How do you bind a site where exposed strand backbone needs hydrogen-bond partners, hydrophobic side chains need cover, and lysines and a histidine sit in among them? That is the problem posed by this target, a His-Me finger endonuclease family protein from Trichomonas vaginalis, or possibly one domain of it. All the structures and outcomes here come from computational prediction, and none was measured in a lab.

Target sequence: MEGEGHWQTLEHDNDYEIFSEYPYPIRRISNKRVVSEFDNGDGYICVYLNKHKLLKHRIIAEQWIENPNNLKEIDHINHDRTDNRISNLRWCSKSENNRNKSKYGDIVYEFVDEISDEAVEITDYGKHSFEFYYYVENEDAFYYYTGLNYRKLHINFTKTGAAYVCMIDTENKSVILFINKFKRLYGFM

Starting 65-residue minibinder: MITVLNIKLINSNVKLDEEGIYEATVEVELQDGDFLSKRRAKVKVKVTPDFIEIDVDEVFKEVSQ

The predicted pose of the binder on its target:
Amino acid sequence: MEGEGHWQTLEHDNDYEIFSEYPYPIRRISNKRVVSEFDNGDGYICVYLNKHKLLKHRIIAEQWIENPNNLKEIDHINHDRTDNRISNLRWCSKSENNRNKSKYGDIVYEFVDEISDEAVEITDYGKHSFEFYYYVENEDAFYYYTGLNYRKLHINFTKTGAAYVCMIDTENKSVILFINKFKRLYGFM
Amino acid sequence: MITVLNIKLINSNVKLDEEGIYEATVEVELQDGDFLSKRRAKVKVKVTPDFIEIDVDEVFKEVSQ
């Protein structure tokens, strides 16, 4: 290993060290024995460290990728679960990590405690009155205040690509609101 | 309590520039306490110049089985 790489102590378990060049082999410090890697049948590369089975991409991300927002999941950017290059890994939220799930029961809504101070409440559209709906222009996003936090509305698309959201008015009528028309009528376009 | 969170137009010949009442197949995303689910229903939708209106009571009737 005479390139630009070097061994450094593994943050996850200080009995081990990891090499800084791809494919980032891991070895035990005490005897320099390289740890075997394997696929547990789900496409992820795993290792055993001190008898604990661990996901290698998580070890790599914890070692070299800053996580200032304390995100819990890791995404393979090119969708290849074996490609653990640092450039192909990112910390992500659970909702981002699961966006491609297609099963019913896999519906995911994003909740936030706060929205932009520049959010505009949507109180009326056509003949319909609304409460607790907000539009945030710089995100091009819609929110519903639940009483505790804000739920981000899903943006839906027609077959021709027109974007819309679904809002429930104060008389319990569901309103499909086309985003571009809304933005024109309210002066956001 | 069961609430409607989202309605998607799945298989409809609704023309956005033609006002009227159409039958559409929709996919409804529902919340029942901590549980989220989705169901398909055929409902009447009302197209107006500015929006599409769907009676939530009709949606609940069609998705309750």
């Amino acid at each position: 290993m005479e390139g630009e790489g070097h061994w450094q102590t593994l943050e996850h378990d200080n009995d081990y060290e990891i090499f800084s060049e791809y494919p980032y082999p891991i070895r035990r410090i005490s005897n320099k024995r390289v740890v075997s890697e394997f696929d547990n049948g789900d496409g992820y590369i795993c290792v055993y460290l001190n008898k604990h089975k661990l996901l290698k991409h998580r070890i790599i991300a914890e070692q070299w990728i800053e996580n200032p927002n304390n995100l819990k999941e890791i995404d393979h950017i090119n969708h290849d679960r074996t490609d653990n290059r640092i450039s192909n890994l990112r910390w992500c939220s659970k909702s981002e990590n699961n966006r491609n799930k297609s099963k019913y029961g896999d519906i995911v809504y994003e909740f936030v405690d706060e929205i932009s101070d520049e959010a505009v409440e949507i109180t009326d559209y056509g003949k319909h009155s609304f409460e607790f709906y907000y539009y945030v222009e710089n995100e091009d996003a819609f929110y519903y205040y639940t009483g505790l936090n804000y739920r981000k509305l899903h943006i839906n698309f027609t077959k021709t690509g027109a974007a819309y959201v679904c809002m429930i008015d104060t008389e319990n009528k569901s309103v499909i609101l086309f985003i571009n028309k809304f933005k024109r009528l309210y002066g956001f376009m | 309590m069961i609430t409607v969170l989202n309605i998607k137009l799945i298989n409809s010949n609704v023309k956005l520039d033609e006002e009227g009442i159409y039958e559409a197949t929709v996919e409804v995303e529902l919340q029942d306490g901590d549980f989220l689910s989705k169901r398909r229903a055929k409902v009447k939708v009302k197209v107006t110049p500015d929006f599409i209106e769907i009676d939530v009571d009709e949606v609940f009737k069609e998705v309750s089985q």

In the starting model, binder I52 and I54 on strand 4 pair backbone to backbone with target I176 and S174. Binder strand 1 lies against target I168, C166 and Y164, while strands 2 and 3 reach target I107 and Y109. Each round makes substitutions in the current lead, meaning the best binder so far.

Round 1 tries E53D, and predicted affinity decreases. Binder E53 forms a salt bridge with target K127 and both hydrogen-bonds to and rests against target H128. Aspartate keeps the polar interactions but loses the packing, and the pose shifts. Since the charge is unchanged, glutamate's extra methylene probably supplies useful reach.

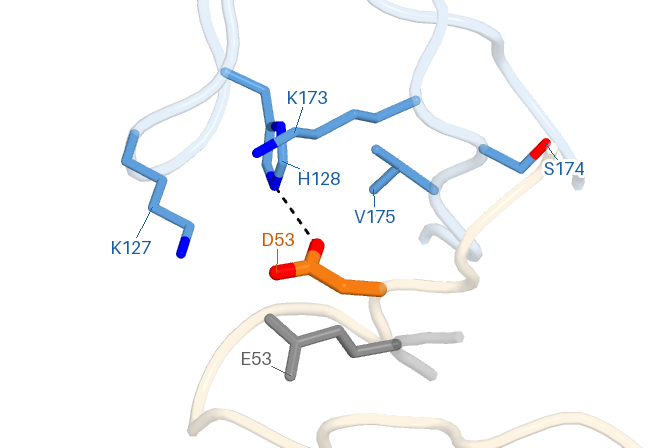
E53D near target K127 and H128, with the old side chain in gray, the new one in orange and target residues in blue. Here and below, any dashes link polar atoms that lie close in one sampled model; the discussion ignores those that don't recur across predictions.

In round 2, L5A/F51K is predicted to diminish binding sharply. Binder L5 normally lies against target Y109 and R151, and binder F51 against target Y125, K127, H128 and V175. The variant cannot be placed reliably, so its contacts are unknown. Trimming a leucine and putting a positive charge beside target K127 could each hurt, but their effects cannot be separated.

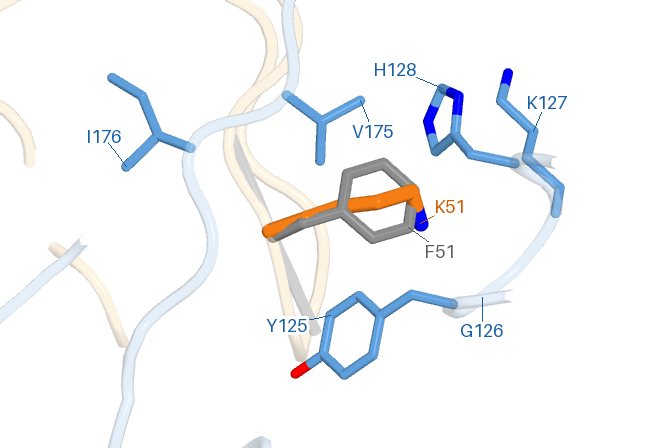
F51K among target Y125, K127, H128 and V175, with the variant overlaid on the earlier design's pose.

Round 3 makes F51Y, which is predicted to bind more tightly. The ring still meets target Y125, H128 and V175, trades contact with K127 for G126, and adds a hydrogen bond to H128. Meanwhile, binder E53 loses its polar links to target K127 and H128, and binder D50 settles against target K181. Tyrosine seems to suit this partly polar patch by offering a hydroxyl while preserving aromatic packing. This variant becomes the current lead.

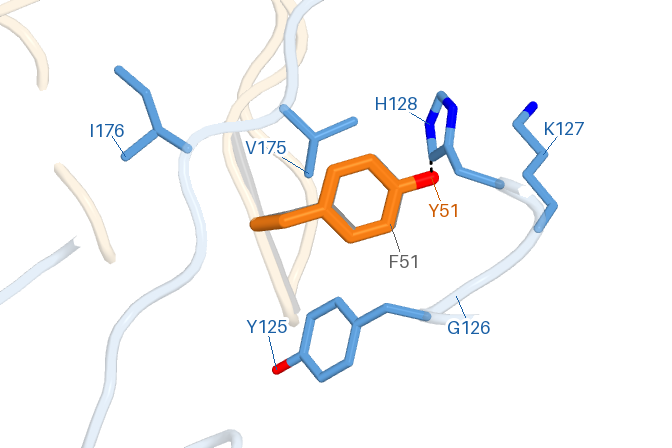
F51Y beside target Y125, G126, H128 and V175, with the old binder overlaid on the new pose.

K38L, in round 4, leaves predicted affinity about the same. Lysine and leucine both lean on target I107, which suggests that this contact uses the hydrocarbon part of lysine and has little need of its charge. The current lead keeps K38.

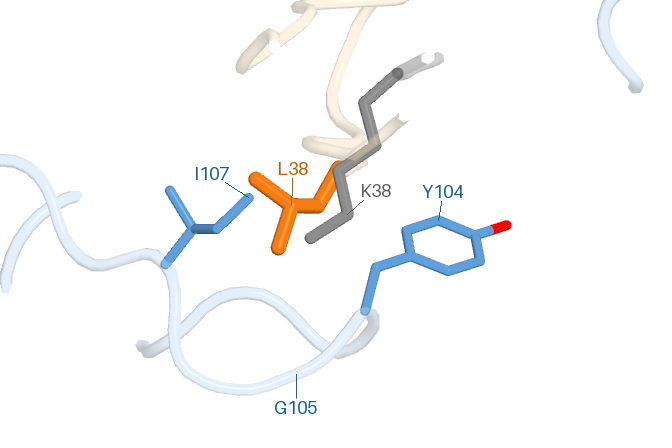
K38L with target Y104, G105 and I107.

For V4P/D55V in round 5, the predicted effect is negative. Binder V4 only grazes target I168, and proline does little more, brushing I168 and S174. Valine at binder position 55 gives up aspartate's salt bridge to target K173, which pairs with binder E53 in a shifted pose. Either the lost charge or proline's missing backbone NH within a strand could be responsible.

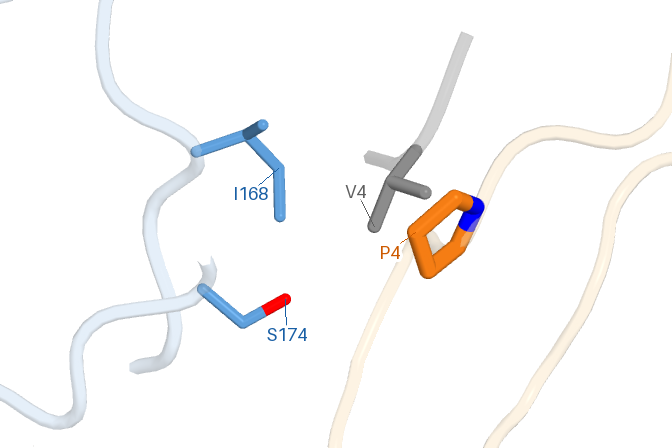
V4P with target I168 and S174.

Round 6 combines K38Y/V56W, giving a much poorer predicted binder. Binder position 38 loses target I107 and finds no stable partner. Where binder V56 touches target N172, K173 and S174, tryptophan reaches only N172. The binder moves, and its L36 also leaves target I107. Both large rings may be awkward fits, though this pair cannot apportion the blame.

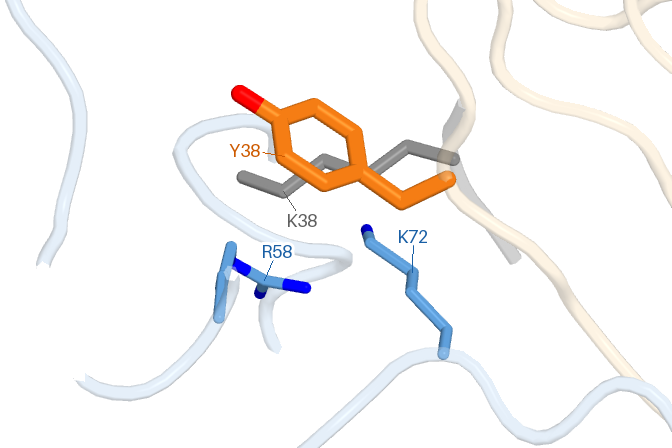
K38Y with target R58 and K72, the old binder overlaid on the new pose.

With Y51N in round 7, the design is predicted to bind more weakly. Asparagine retains only target V175, losing tyrosine's packing against Y125, G126 and H128 along with its hydrogen bond. A small polar group is apparently no replacement for a broad ring.

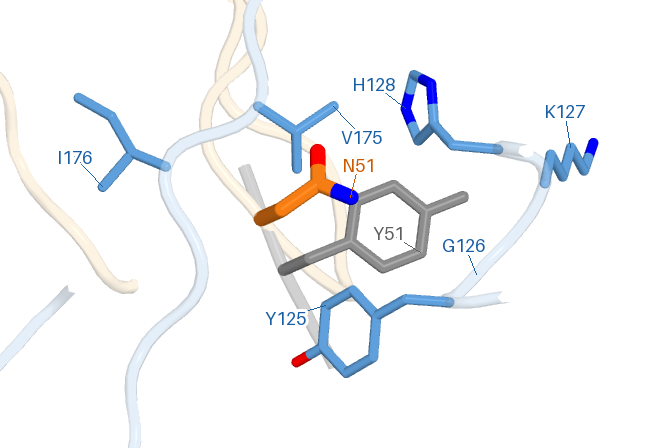
Y51N among target Y125, G126, H128 and V175.

Round 8 brings G33A/V56A, and the predicted effect is neutral. Binder loop position 33 has no lasting target contact in either form. Alanine at binder position 56 keeps target N172 but releases K173 and S174. Those same two contacts vanish in round 6, so their loss alone is unlikely to explain that large drop. Neither alanine is kept.

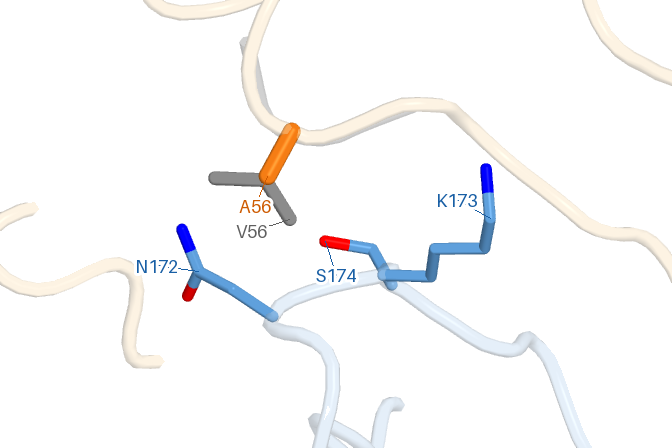
V56A near target N172, K173 and S174, with the old binder overlaid on the new pose.

In round 9, E29D/K38R is predicted to boost binding. Binder E29 touches target I107 and hydrogen-bonds to Y109 and H154. In the shifted pose, the shorter aspartate engages just Y109, through both a hydrogen bond and packing. Binder R38 rests on target I107 as lysine does. These contacts do not clearly explain the gain, and neither substitution is tested alone. Both join F51Y in the current lead.

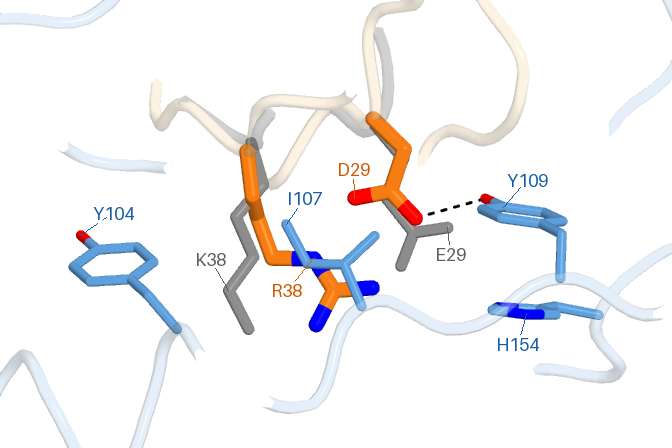
E29D/K38R with target Y104, I107, Y109 and H154, the old binder overlaid on the new pose.

Round 10 tests L16Y/F35Y, with little change in predicted binding. Tyrosine at binder loop position 16 keeps leucine's contact with target F178 and also reaches T158, while neither ring at binder position 35 engages the target consistently. The pair is not carried forward.

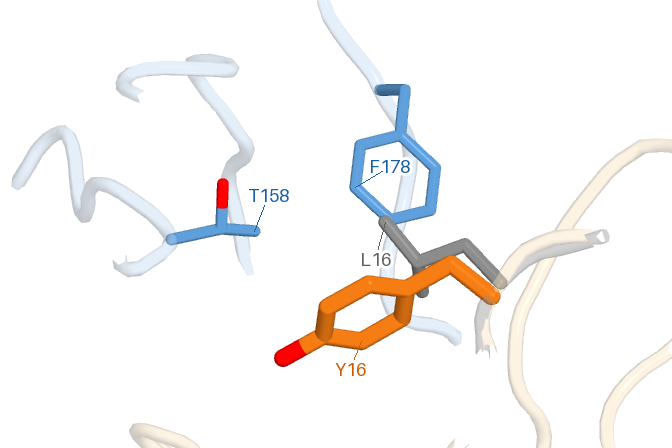
L16Y with target T158 and F178.

L16Y/D32E follows in round 11, and predicted affinity holds level. Binder Y16 again adds target T158, and neither acid at binder position 32 has a persistent target partner. Taken together, the two rounds suggest that the extra contact is worth little. The current lead stands.

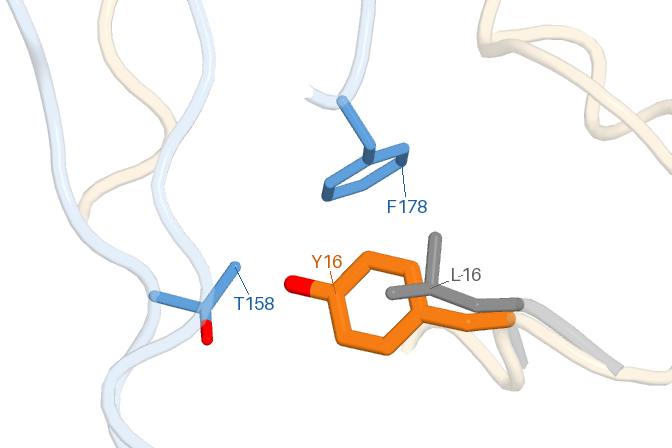
Target T158 and F178 around the binder's L16Y substitution.

Round 12 makes R38Y, a poorer predicted binder. Tyrosine gives up arginine's contact with target I107 and merely skims Y104, while binder L36 also loses I107 as the pose shifts. This echoes round 6 with a single substitution. Lysine, leucine and arginine all maintain the I107 contact, so an aliphatic stretch probably fits here better than a rigid ring.

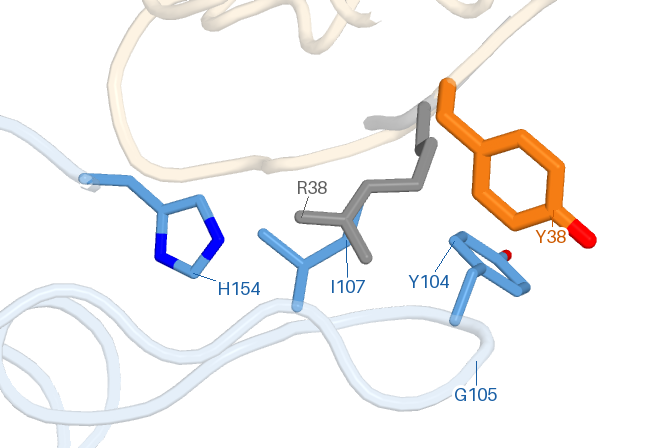
R38Y with target Y104, G105, I107 and H154.

L9I, in round 13, makes no appreciable difference to predicted binding. The backbone hydrogen bond to target Y164 survives, but isoleucine, which branches closer to the backbone, loses leucine's packing against target I176. That side-chain contact looks dispensable, although the current lead retains L9.

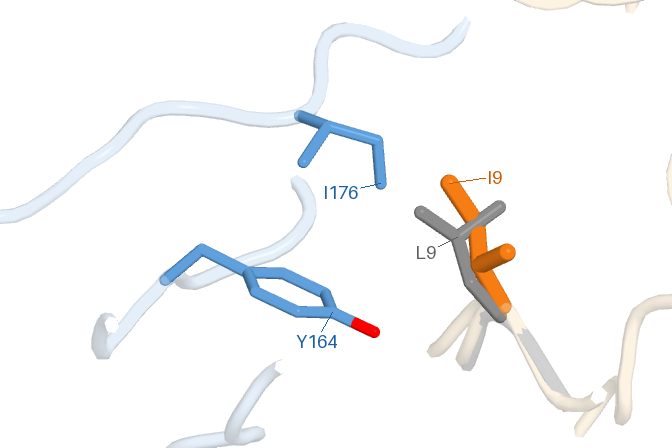
L9I with target Y164 and I176.

Round 14 tries D34I, and predicted affinity is essentially unchanged. The pose moves, but neither residue at this binder loop position holds a target contact, so the added hydrophobic surface presumably has nothing to cover. D34 stays.

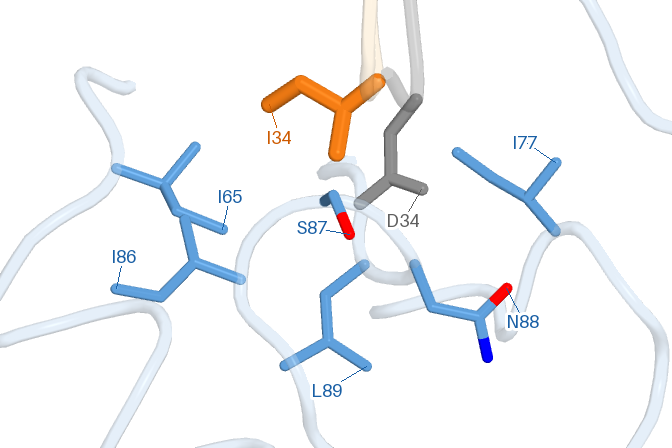
D34I with target I65, I77, I86 and L89, the old binder overlaid on the new pose.

For F35Y/S64Q in round 15, the predicted effect is negligible. Binder Y35 gains only a glancing touch on target Y104, and binder helix position 64 has no regular target contact as serine or glutamine. Both seem peripheral, and neither substitution is adopted.

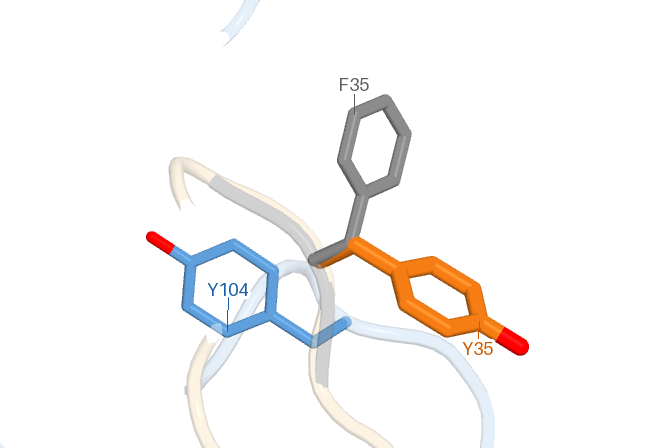
F35Y near target Y104, with the old binder overlaid on the new pose.

Round 16 pairs R38Y/Y51I, and predicted affinity decreases steeply. Binder Y38 moves from target I107 to K103 and Y104. Binder I51 still touches target Y125, H128 and V175, but cannot make tyrosine's hydrogen bond. In the altered pose, binder K8, L36 and I52 lose their packing against target N156, I107 and I176, respectively. The drop exceeds that of R38Y alone, suggesting that removing Y51 carries its own cost.

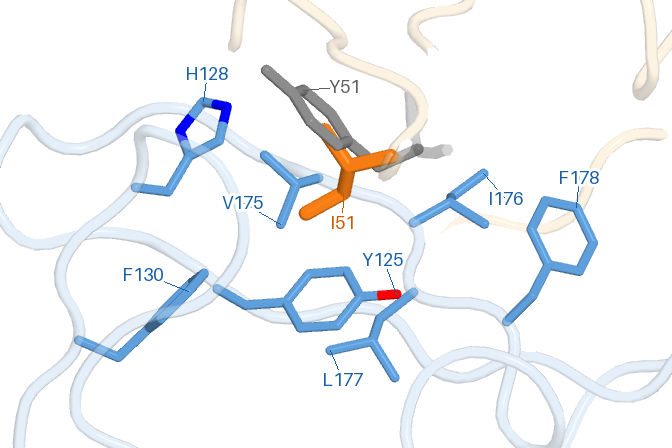
Y51I among target Y125, H128, V175 and I176.

The best design overall is the round 9 lead, E29D/K38R/F51Y, which is predicted to bind far more tightly than the start and has a confidently modelled interface.

Final sequence: MITVLNIKLINSNVKLDEEGIYEATVEVDLQDGDFLSRRRAKVKVKVTPDYIEIDVDEVFKEVSQ

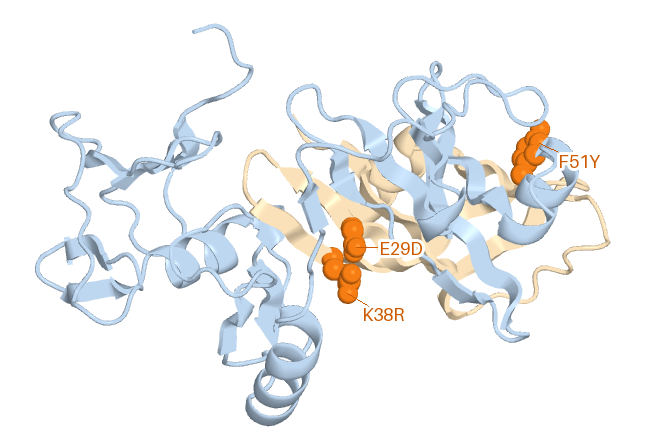
The whole final complex, with the target in pale blue, the binder in pale orange and side chains that differ from the start as orange spheres.

So what does this target want? The predictions favor a binder built on backbone hydrogen bonds, from its I52, I54, L9 and D50 to target I176, S174, Y164 and Y125, respectively. Around these, binder L5, I7 and L16 provide hydrophobic cover, and the acids D50 and D55 pair with target K181 and K173, though most of these residues are never varied alone.

The clearest predicted preferences are tyrosine at binder position 51, offering both a ring and a hydrogen bond to target H128, and glutamate over aspartate at 53. Binder position 38 does best with an aliphatic stretch that joins L36 against target I107, and the favored combination is R38 with D29 facing target Y109. The predictions argue against tyrosine at 38 and nonaromatic residues at 51. They also cast doubt on V4P, L5A, D55V and V56W, each seen only alongside another substitution, and show little to gain from the changes tried at binder positions 9, 16, 32 to 35 and 64.